Client: The target is the biotin/lipoyl attachment protein of Bacillus subtilis, or possibly one domain of it.

Target sequence: TVSIQMAGNLWKVHVKAGDQIEKGQEVAILESMKMEIPIVADRSGIVKEVKKKEGDFVNEGDVLLELSNSTQ

Starting minibinder, 92 residues: SMLEEVLETPAYLRHLDEFRRAKREHPDDPAKLIEITSRFANFLARVIAEIERDQSGPDAANAVRKLARLRRFLLRQIAINVRRLIRQLRAQ

In silico complex, binder last:
């Protein structure tokens, strides 16, 4: 999974189910404390589901992306 | 709220602006990004210490928690840029 690193509003989501992502790829932008904070993937994989939508308020630890092949 | 008051201070806004400008103007300069990010993180540490010394209650606790999470994010950015800087120096 790819998880949210701090509370804020999910301003943009760059990926959708079925997309291939790479470790280090910016997958979303979080707005928190007047900052635009990139959310980057900490692993590669194929997106199975995007768990949050643009405009959602999110908290640290929330899952943003579920990946088809979880890394071990 | 106390967090909102901090976020509207000239000092916070100046550090935020410097951080945004550094990322925009110097995206490939990890040494500069470390410098500017460290100043912002240190500013937040000072604000947290002031709140902890002078204030109490749930509003203060919430402000400290959120400012500390922002500082933690900045420290992660510093670590990333330290690794980038080391790679650049090894490539010379």
């Amino acid at each position: 999974t790819v998880s949210i690193q701090m509370a804020g509003n999910l301003w943009k989501v760059h990926v959708k189910a079925g997309d291939q992502i790479e470790k280090g790829q910016e997958v979303a932008i979080l707005e928190s404390m007047k900052m635009e904070i990139p959310i980057v993937a900490d692993r590669s994989g194929i997106v199975k589901e995007v768990k949050k939508k643009e405009g959602d308020f999110v908290n640290e630890g929330d899952v943003l992306l579920e990946l088809s092949n979880s890394t071990q | 709220s106390m967090l909102e008051e901090v976020l509207e201070t000239p000092a916070y806004l100046r550090h935020l602006d410097e951080f945004r400008r550094a990322k925009r103007e110097h995206p490939d300069d990890p040494a500069k990004l470390i410098e500017i990010t460290s100043r912002f993180a240190n500013f937040l540490a000072r604000v947290i210490a002031e709140i902890e010394r002078d204030q109490s209650g749930p509003d203060a606790a919430n402000a400290v928690r959120k400012l500390a999470r922002l500082r933690r994010f900045l420290l992660r950015q510093i670590a990333i840029n330290v690794r980038r800087l080391i790679r650049q120096l090894r490539a010379q």

Which site are we looking at?

Consultant: It comprises the target's strand residues Met35, Glu36, Ile37 and Pro38, and its loop residues Gln5, Met6, Ala7, Met33, Lys34 and Glu60. Every structure and binding outcome here is a computer prediction, not a measurement. Each variant is built on the best design so far, the incumbent, and compared with it.

Client: What comes of binder Arg69 to Asn with Arg72 to Lys, both in helix 4?

Consultant: The variant ties with the start in silico, so the start remains the incumbent. One positive charge goes and another is kept, but neither design has a reliable placement on the target, leaving no contacts to interpret.

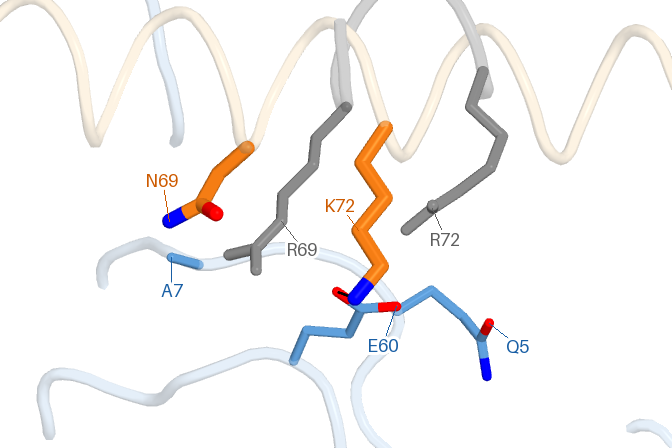
Arg69 to Asn and Arg72 to Lys, with old side chains gray, new ones orange, and target Gln5, Ala7 and Glu60 blue. Only one of the repeated predictions is pictured each time, with dashes for its possible hydrogen bonds; the discussion ignores those that don't recur across predictions.

Client: And Leu7 to Gln in helix 1, with Leu70 to Phe in helix 4?

Consultant: That pair underperforms in silico and is dropped. One leucine becomes polar and the other bulkier. With the docking still uncertain, contacts cannot say which matters.

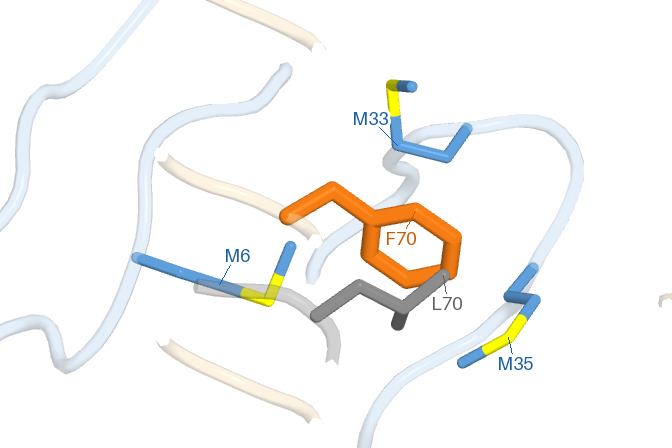
Leu70 to Phe, with target Met6, Met33 and Met35.

Client: What about Leu7 to Ile, with Leu16 to Val in helix 2?

Consultant: This outperforms the start in silico and becomes the incumbent. The binder now adopts a credible pose, with Ile7 against target Met33 and Lys34, and Val16 against target Met35. Both side chains stay hydrophobic but branch nearer the backbone, which may fit this surface better than leucine does. Their separate contributions are unknown.

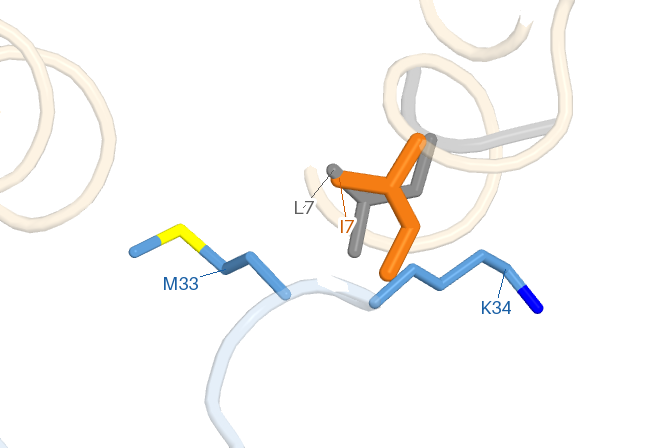
Leu7 to Ile, with target Met33 and Lys34.

Client: How about Val16 to Tyr, with Phe73 to Val in helix 4?

Consultant: It underperforms by a wide margin in silico. In the incumbent, Val16 rests on target Met35, and Phe73 on target Met6 and Ile37; the variant has no dependable pose. Tyrosine may crowd one spot, or valine may leave a gap at the other.

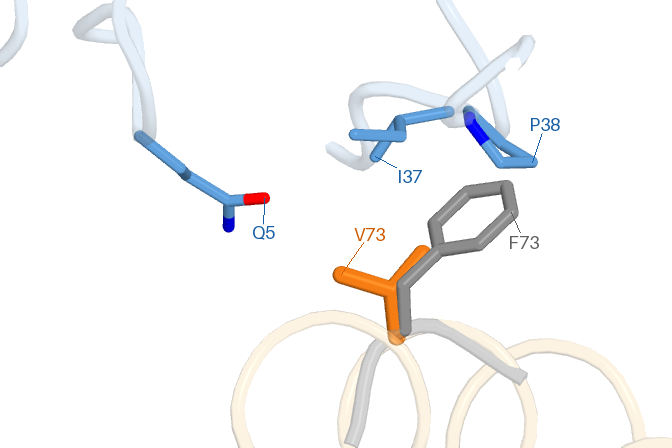
Phe73 to Val, with target Gln5, Ile37 and Pro38, the old binder overlaid on the new pose.

Client: And Leu70 to Trp with Arg72 to His?

Consultant: In silico, it underperforms. Binder Leu70 lies against target Met33 and Met35, whereas Arg72 has no lasting contact. The variant cannot be placed with confidence. An oversized ring among the methionines is a plausible cause, though the histidine may contribute.

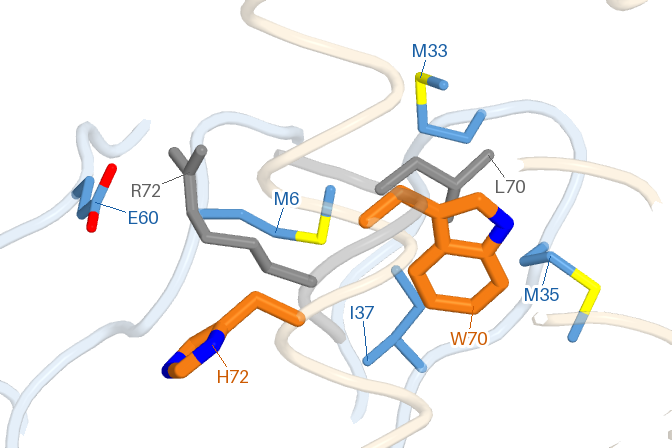
Leu70 to Trp and Arg72 to His, with target Met33, Met35 and Glu60.

Client: What does Ile7 to Val do, with Lys66 to Asn in helix 4?

Consultant: It comes out about level in silico, and neither substitution is kept. The shorter Val7 holds target Met33 but loses Lys34. Where Lys66 only grazes target Met33, Asn66 packs against it and hydrogen-bonds to the target's Ala7 backbone. Elsewhere, binder Glu8 gains a salt bridge to target Lys34, while Phe73 leaves target Ile37. Gains and losses may cancel.

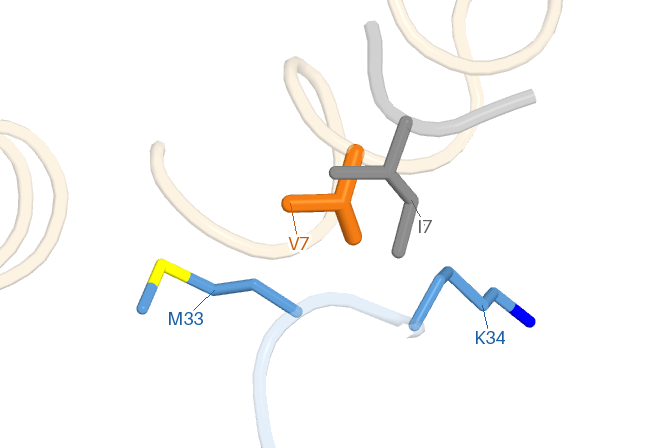
Ile7 to Val, with target Met33 and Lys34.

Client: And Arg20 to Tyr in helix 2, with Arg76 to Thr in helix 4?

Consultant: This variant underperforms in silico. Arg20 hydrogen-bonds to the backbone of target Lys34; Tyr20 instead bonds to that of target Glu36 and leans on Met35. Thr76 gives up arginine's hydrogen bond to target Gln5, and binder Arg69 switches from target Glu60 to Gln5. The new contacts apparently do not repay those lost.

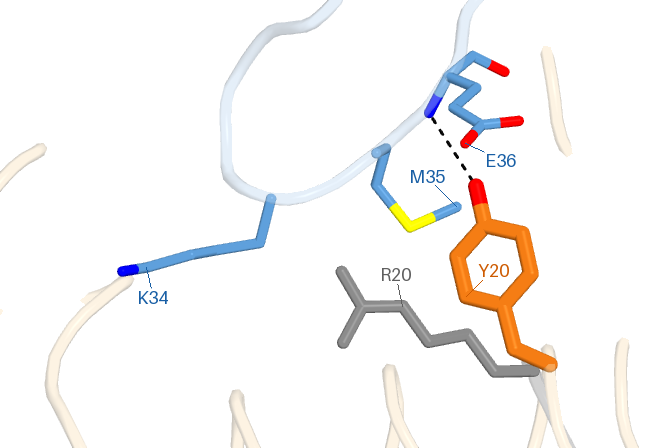
Arg20 to Tyr, with target Lys34, Met35 and Glu36, the old binder overlaid on the new pose.

Client: What about Arg20 to Lys with Lys66 to His?

Consultant: Little changes in silico, so the incumbent stays. Lys20, also a hydrogen-bond donor, preserves the bond to the target's Lys34 backbone, and His66 settles against target Ala7 and Met33. Binder Arg72 gains a salt bridge to target Glu60, perhaps offset by Leu13 and Leu70 parting from target Lys34 and Met35, respectively.

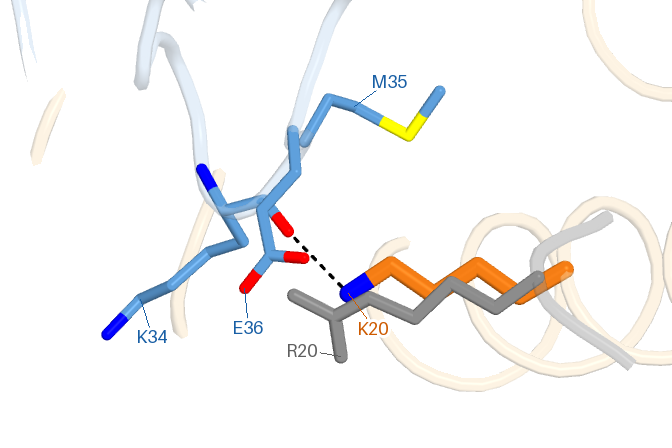
Arg20 to Lys, with target Lys34, Met35 and Glu36.

Client: And Arg20 to Lys with Arg69 to Ala?

Consultant: The pair outperforms the incumbent in silico, and both substitutions carry forward. Lys20 keeps the backbone bond to target Lys34. Ala69 surrenders arginine's packing and salt bridge with target Glu60 and merely brushes target Met6. However, binder Arg72 takes over the bridge, and Lys66 closes onto target Met33. A small residue at 69 may let its neighbors settle, although its effect is not isolated.

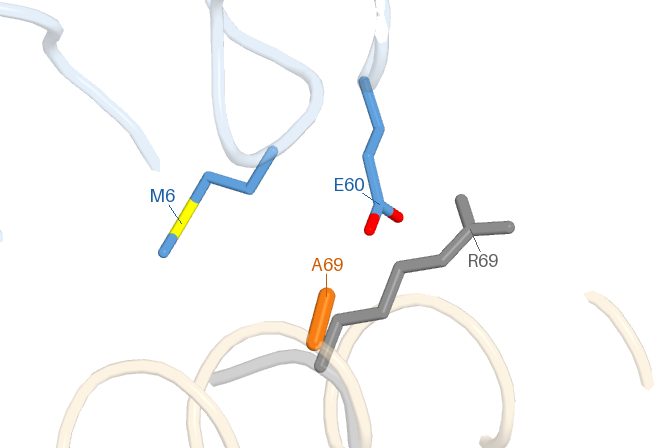
Arg69 to Ala, with target Met6 and Glu60.

Client: How does Glu8 to Asp in helix 1 fare, with Arg72 to His?

Consultant: It underperforms in silico. Asp8 retains the salt bridge to target Lys34, but His72 loses the one to target Glu60, and binder Lys66 slips off target Met33. Histidine is shorter than arginine and mostly neutral, so the missing charge pair is a reasonable suspect.

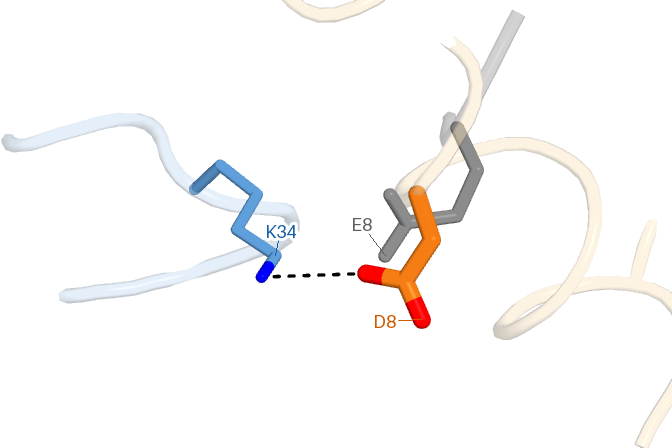
Glu8 to Asp, with target Lys34.

Client: And Glu52 to Arg in helix 3, with Leu85 to Val in helix 4?

Consultant: In silico, this underperforms too. Neither position holds a stable contact with the target, before or after. Binder Leu3 loses target Met33, and Arg72 loses its bridge to target Glu60 as binder Arg65 moves against that glutamate. The effect seems indirect, and the contacts do not reveal its origin.

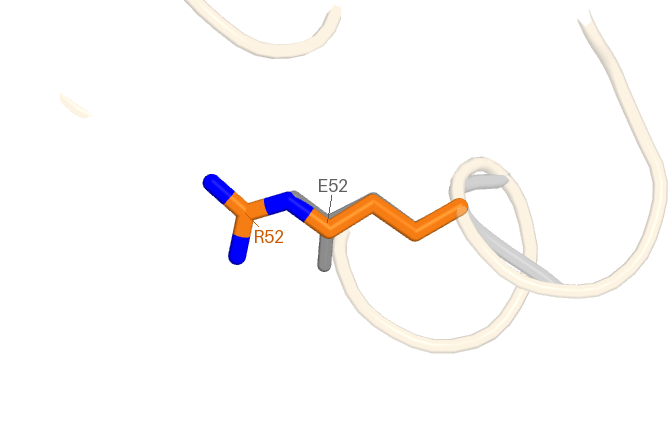
Glu52 to Arg, the old binder overlaid on the new pose, with no target residue near enough to draw.

Client: What about Leu70 to Trp with Arg76 to Thr?

Consultant: The variant underperforms severely in silico. The incumbent's Leu70 nestles against target Met33 and Met35, while its Arg76 only skims target Gln5. Once again a design with Trp70 has no trustworthy pose, which strengthens the suspicion that the ring is too large, though it never appears alone.

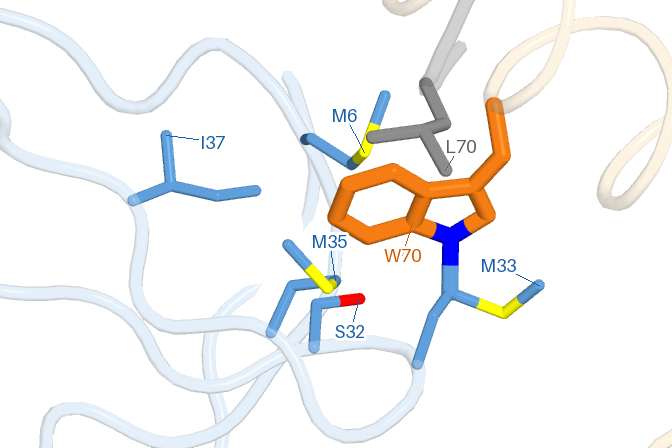
Leu70 to Trp, with target Met6, Met33, Met35 and Ile37.

Client: And Glu8 to Asp with Lys20 to Arg?

Consultant: It roughly matches the incumbent in silico and is not adopted. Asp8 still pairs with the charge of target Lys34, and Arg20 still bonds to its backbone. Binder Tyr12 loses its packing on that lysine, and Arg72 its bridge to target Glu60. That bridge therefore looks dispensable here, so its loss may not fully explain the result for Asp8 with His72.

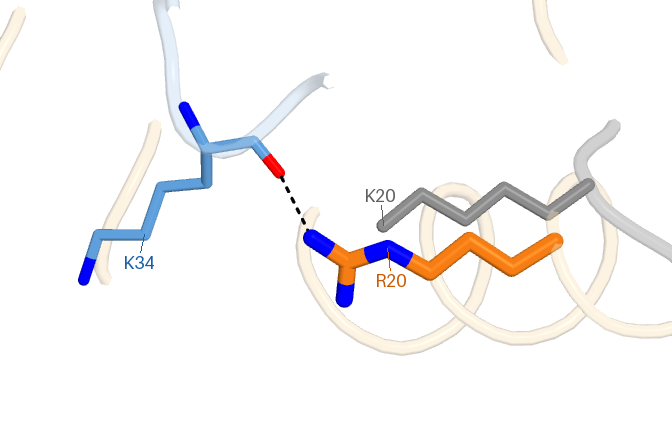
Lys20 to Arg, with target Lys34.

Client: What happens with Glu8 to Trp and Leu70 to Glu?

Consultant: Together they underperform heavily in silico. Glu8's salt bridge to target Lys34 and Leu70's packing on target Met33 and Met35 give way to an uncertain pose. Tryptophan cannot supply the charge, and burying a carboxylate among methionines is generally costly, so either could be responsible.

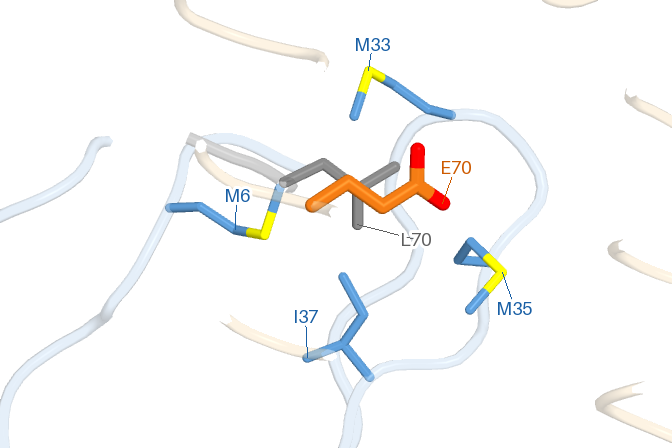
Leu70 to Glu, with target Met6, Met33, Met35 and Ile37.

Client: And Ile7 to Ala, with Ala11 to Glu in helix 2?

Consultant: By a large margin, it underperforms in silico. Ile7 sits against target Met33, whereas Ala7 scarcely reaches that residue or Lys34. Position 11 makes no persistent contact either way. Binder Lys66 and Leu70 also lose target Met33, although Leu67 gains it, and Tyr12 loses target Lys34. Too little bulk at 7 probably unsettles the surrounding cluster, but an effect of Glu11 cannot be excluded.

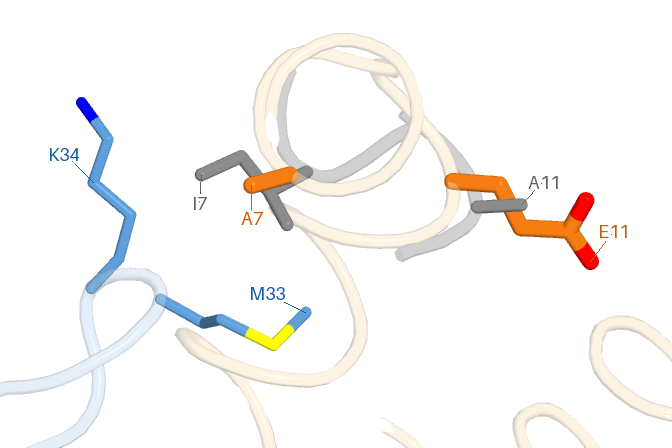
Ile7 to Ala and Ala11 to Glu, with target Met33 and Lys34.

Client: How about Phe19 to Tyr in helix 2, with Lys66 to Asn?

Consultant: This variant outperforms in silico and takes over as incumbent. Tyr19 covers target Met35, as phenylalanine does. Asn66 keeps the contact with target Met33 and adds a hydrogen bond to the target's Ala7 backbone, a role suited to its short amide. That bond may help, but Asn66 only ties when paired with Val7, so it cannot take sole credit.

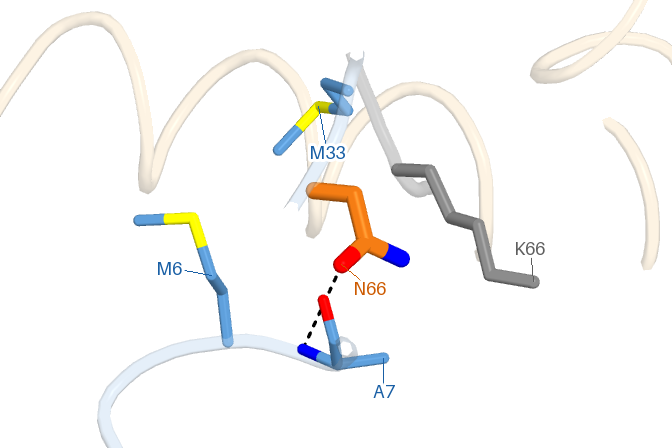
Lys66 to Asn, with target Met6, Ala7 and Met33.

Client: And Val64 to Ile with Arg65 to Ala, both in helix 4?

Consultant: The result in silico is a draw, leaving the incumbent in place. Neither residue at 64 engages the target steadily. Ala65 forfeits arginine's packing and salt bridge with target Glu60, while target Met6 trades binder Ala69 for Leu70 and Phe73. Again a bridge to that glutamate seems optional, or the repacking compensates.

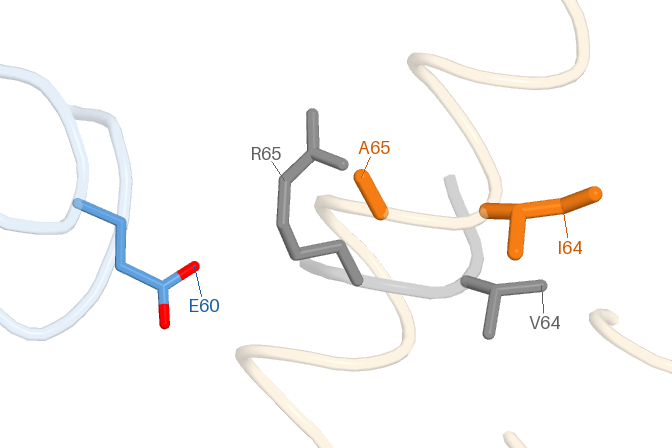
Arg65 to Ala and Val64 to Ile, with target Glu60.

Client: What about Val16 to Glu with Ala69 to Asp?

Consultant: It underperforms sharply in silico. Val16 touches target Lys34 and Met35, but Glu16 keeps only the lysine. Asp69 still meets target Met6, yet brings a negative charge close to target Glu60. Binder Tyr12 also loses its packing on target Met33 and Lys34. Lost hydrophobic cover and charge repulsion may both contribute.

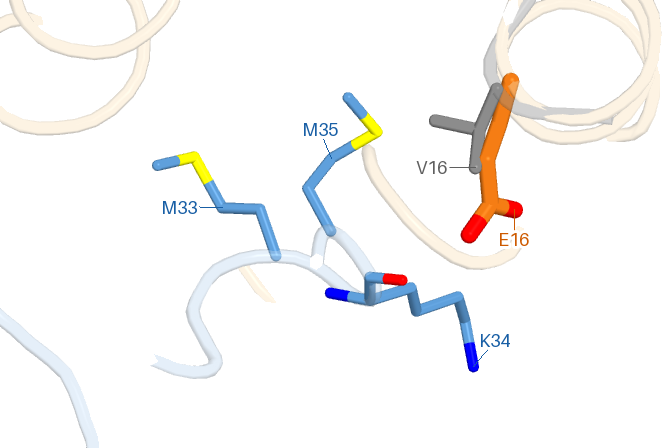
Val16 to Glu, with target Met33, Lys34 and Met35.

Client: Which design is best overall?

Consultant: The one carrying Leu7 to Ile, Leu16 to Val, Phe19 to Tyr, Arg20 to Lys, Lys66 to Asn and Arg69 to Ala. It far outperforms the start in silico, and its interface is predicted with confidence.

Its sequence: SMLEEVIETPAYLRHVDEYKRAKREHPDDPAKLIEITSRFANFLARVIAEIERDQSGPDAANAVRNLAALRRFLLRQIAINVRRLIRQLRAQ

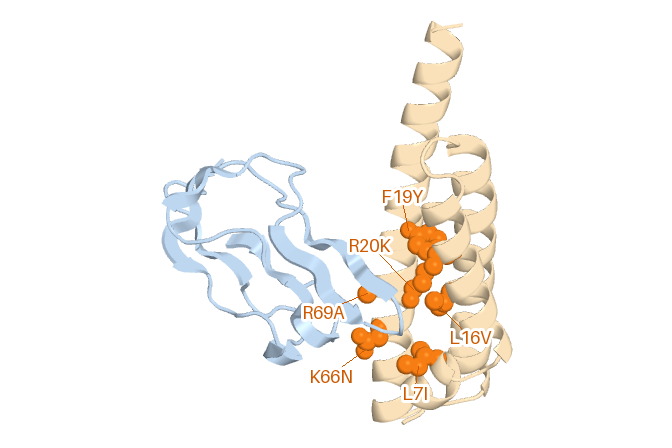
The whole final complex, with the target pale blue, the binder pale orange, and side chains that differ from the start as orange spheres.

Client: So what does this target want from a binder?

Consultant: Chiefly, the predictions favor well-fitted hydrophobic cover for its methionines. Binder Leu3, Ile7, Tyr12 and Leu70 gather around target Met33, while binder Val16, Tyr19, Phe40 and Leu70 cover target Met35. Binder Phe73 extends the patch to target Ile37 and Pro38. Branched aliphatic side chains appear to suit positions 7, 16 and 70, and a small neutral one suits 69, beside target Met6.

Around that core, the favored design has an acid at 8 for target Lys34, and hydrogen bonds from Tyr12, Lys20 and Asn66 to the backbones of target Met33, Lys34 and Ala7, respectively. Conservative substitutions at 8 and 20 seem tolerated, and no particular salt bridge to target Glu60 looks essential.

Because the substitutions come in pairs, the warnings are inferences. The predictions disfavor large rings or acids at binder positions 16 and 70, trimming 7 to alanine or 73 to valine, and placing a negative charge at 69, next to target Glu60.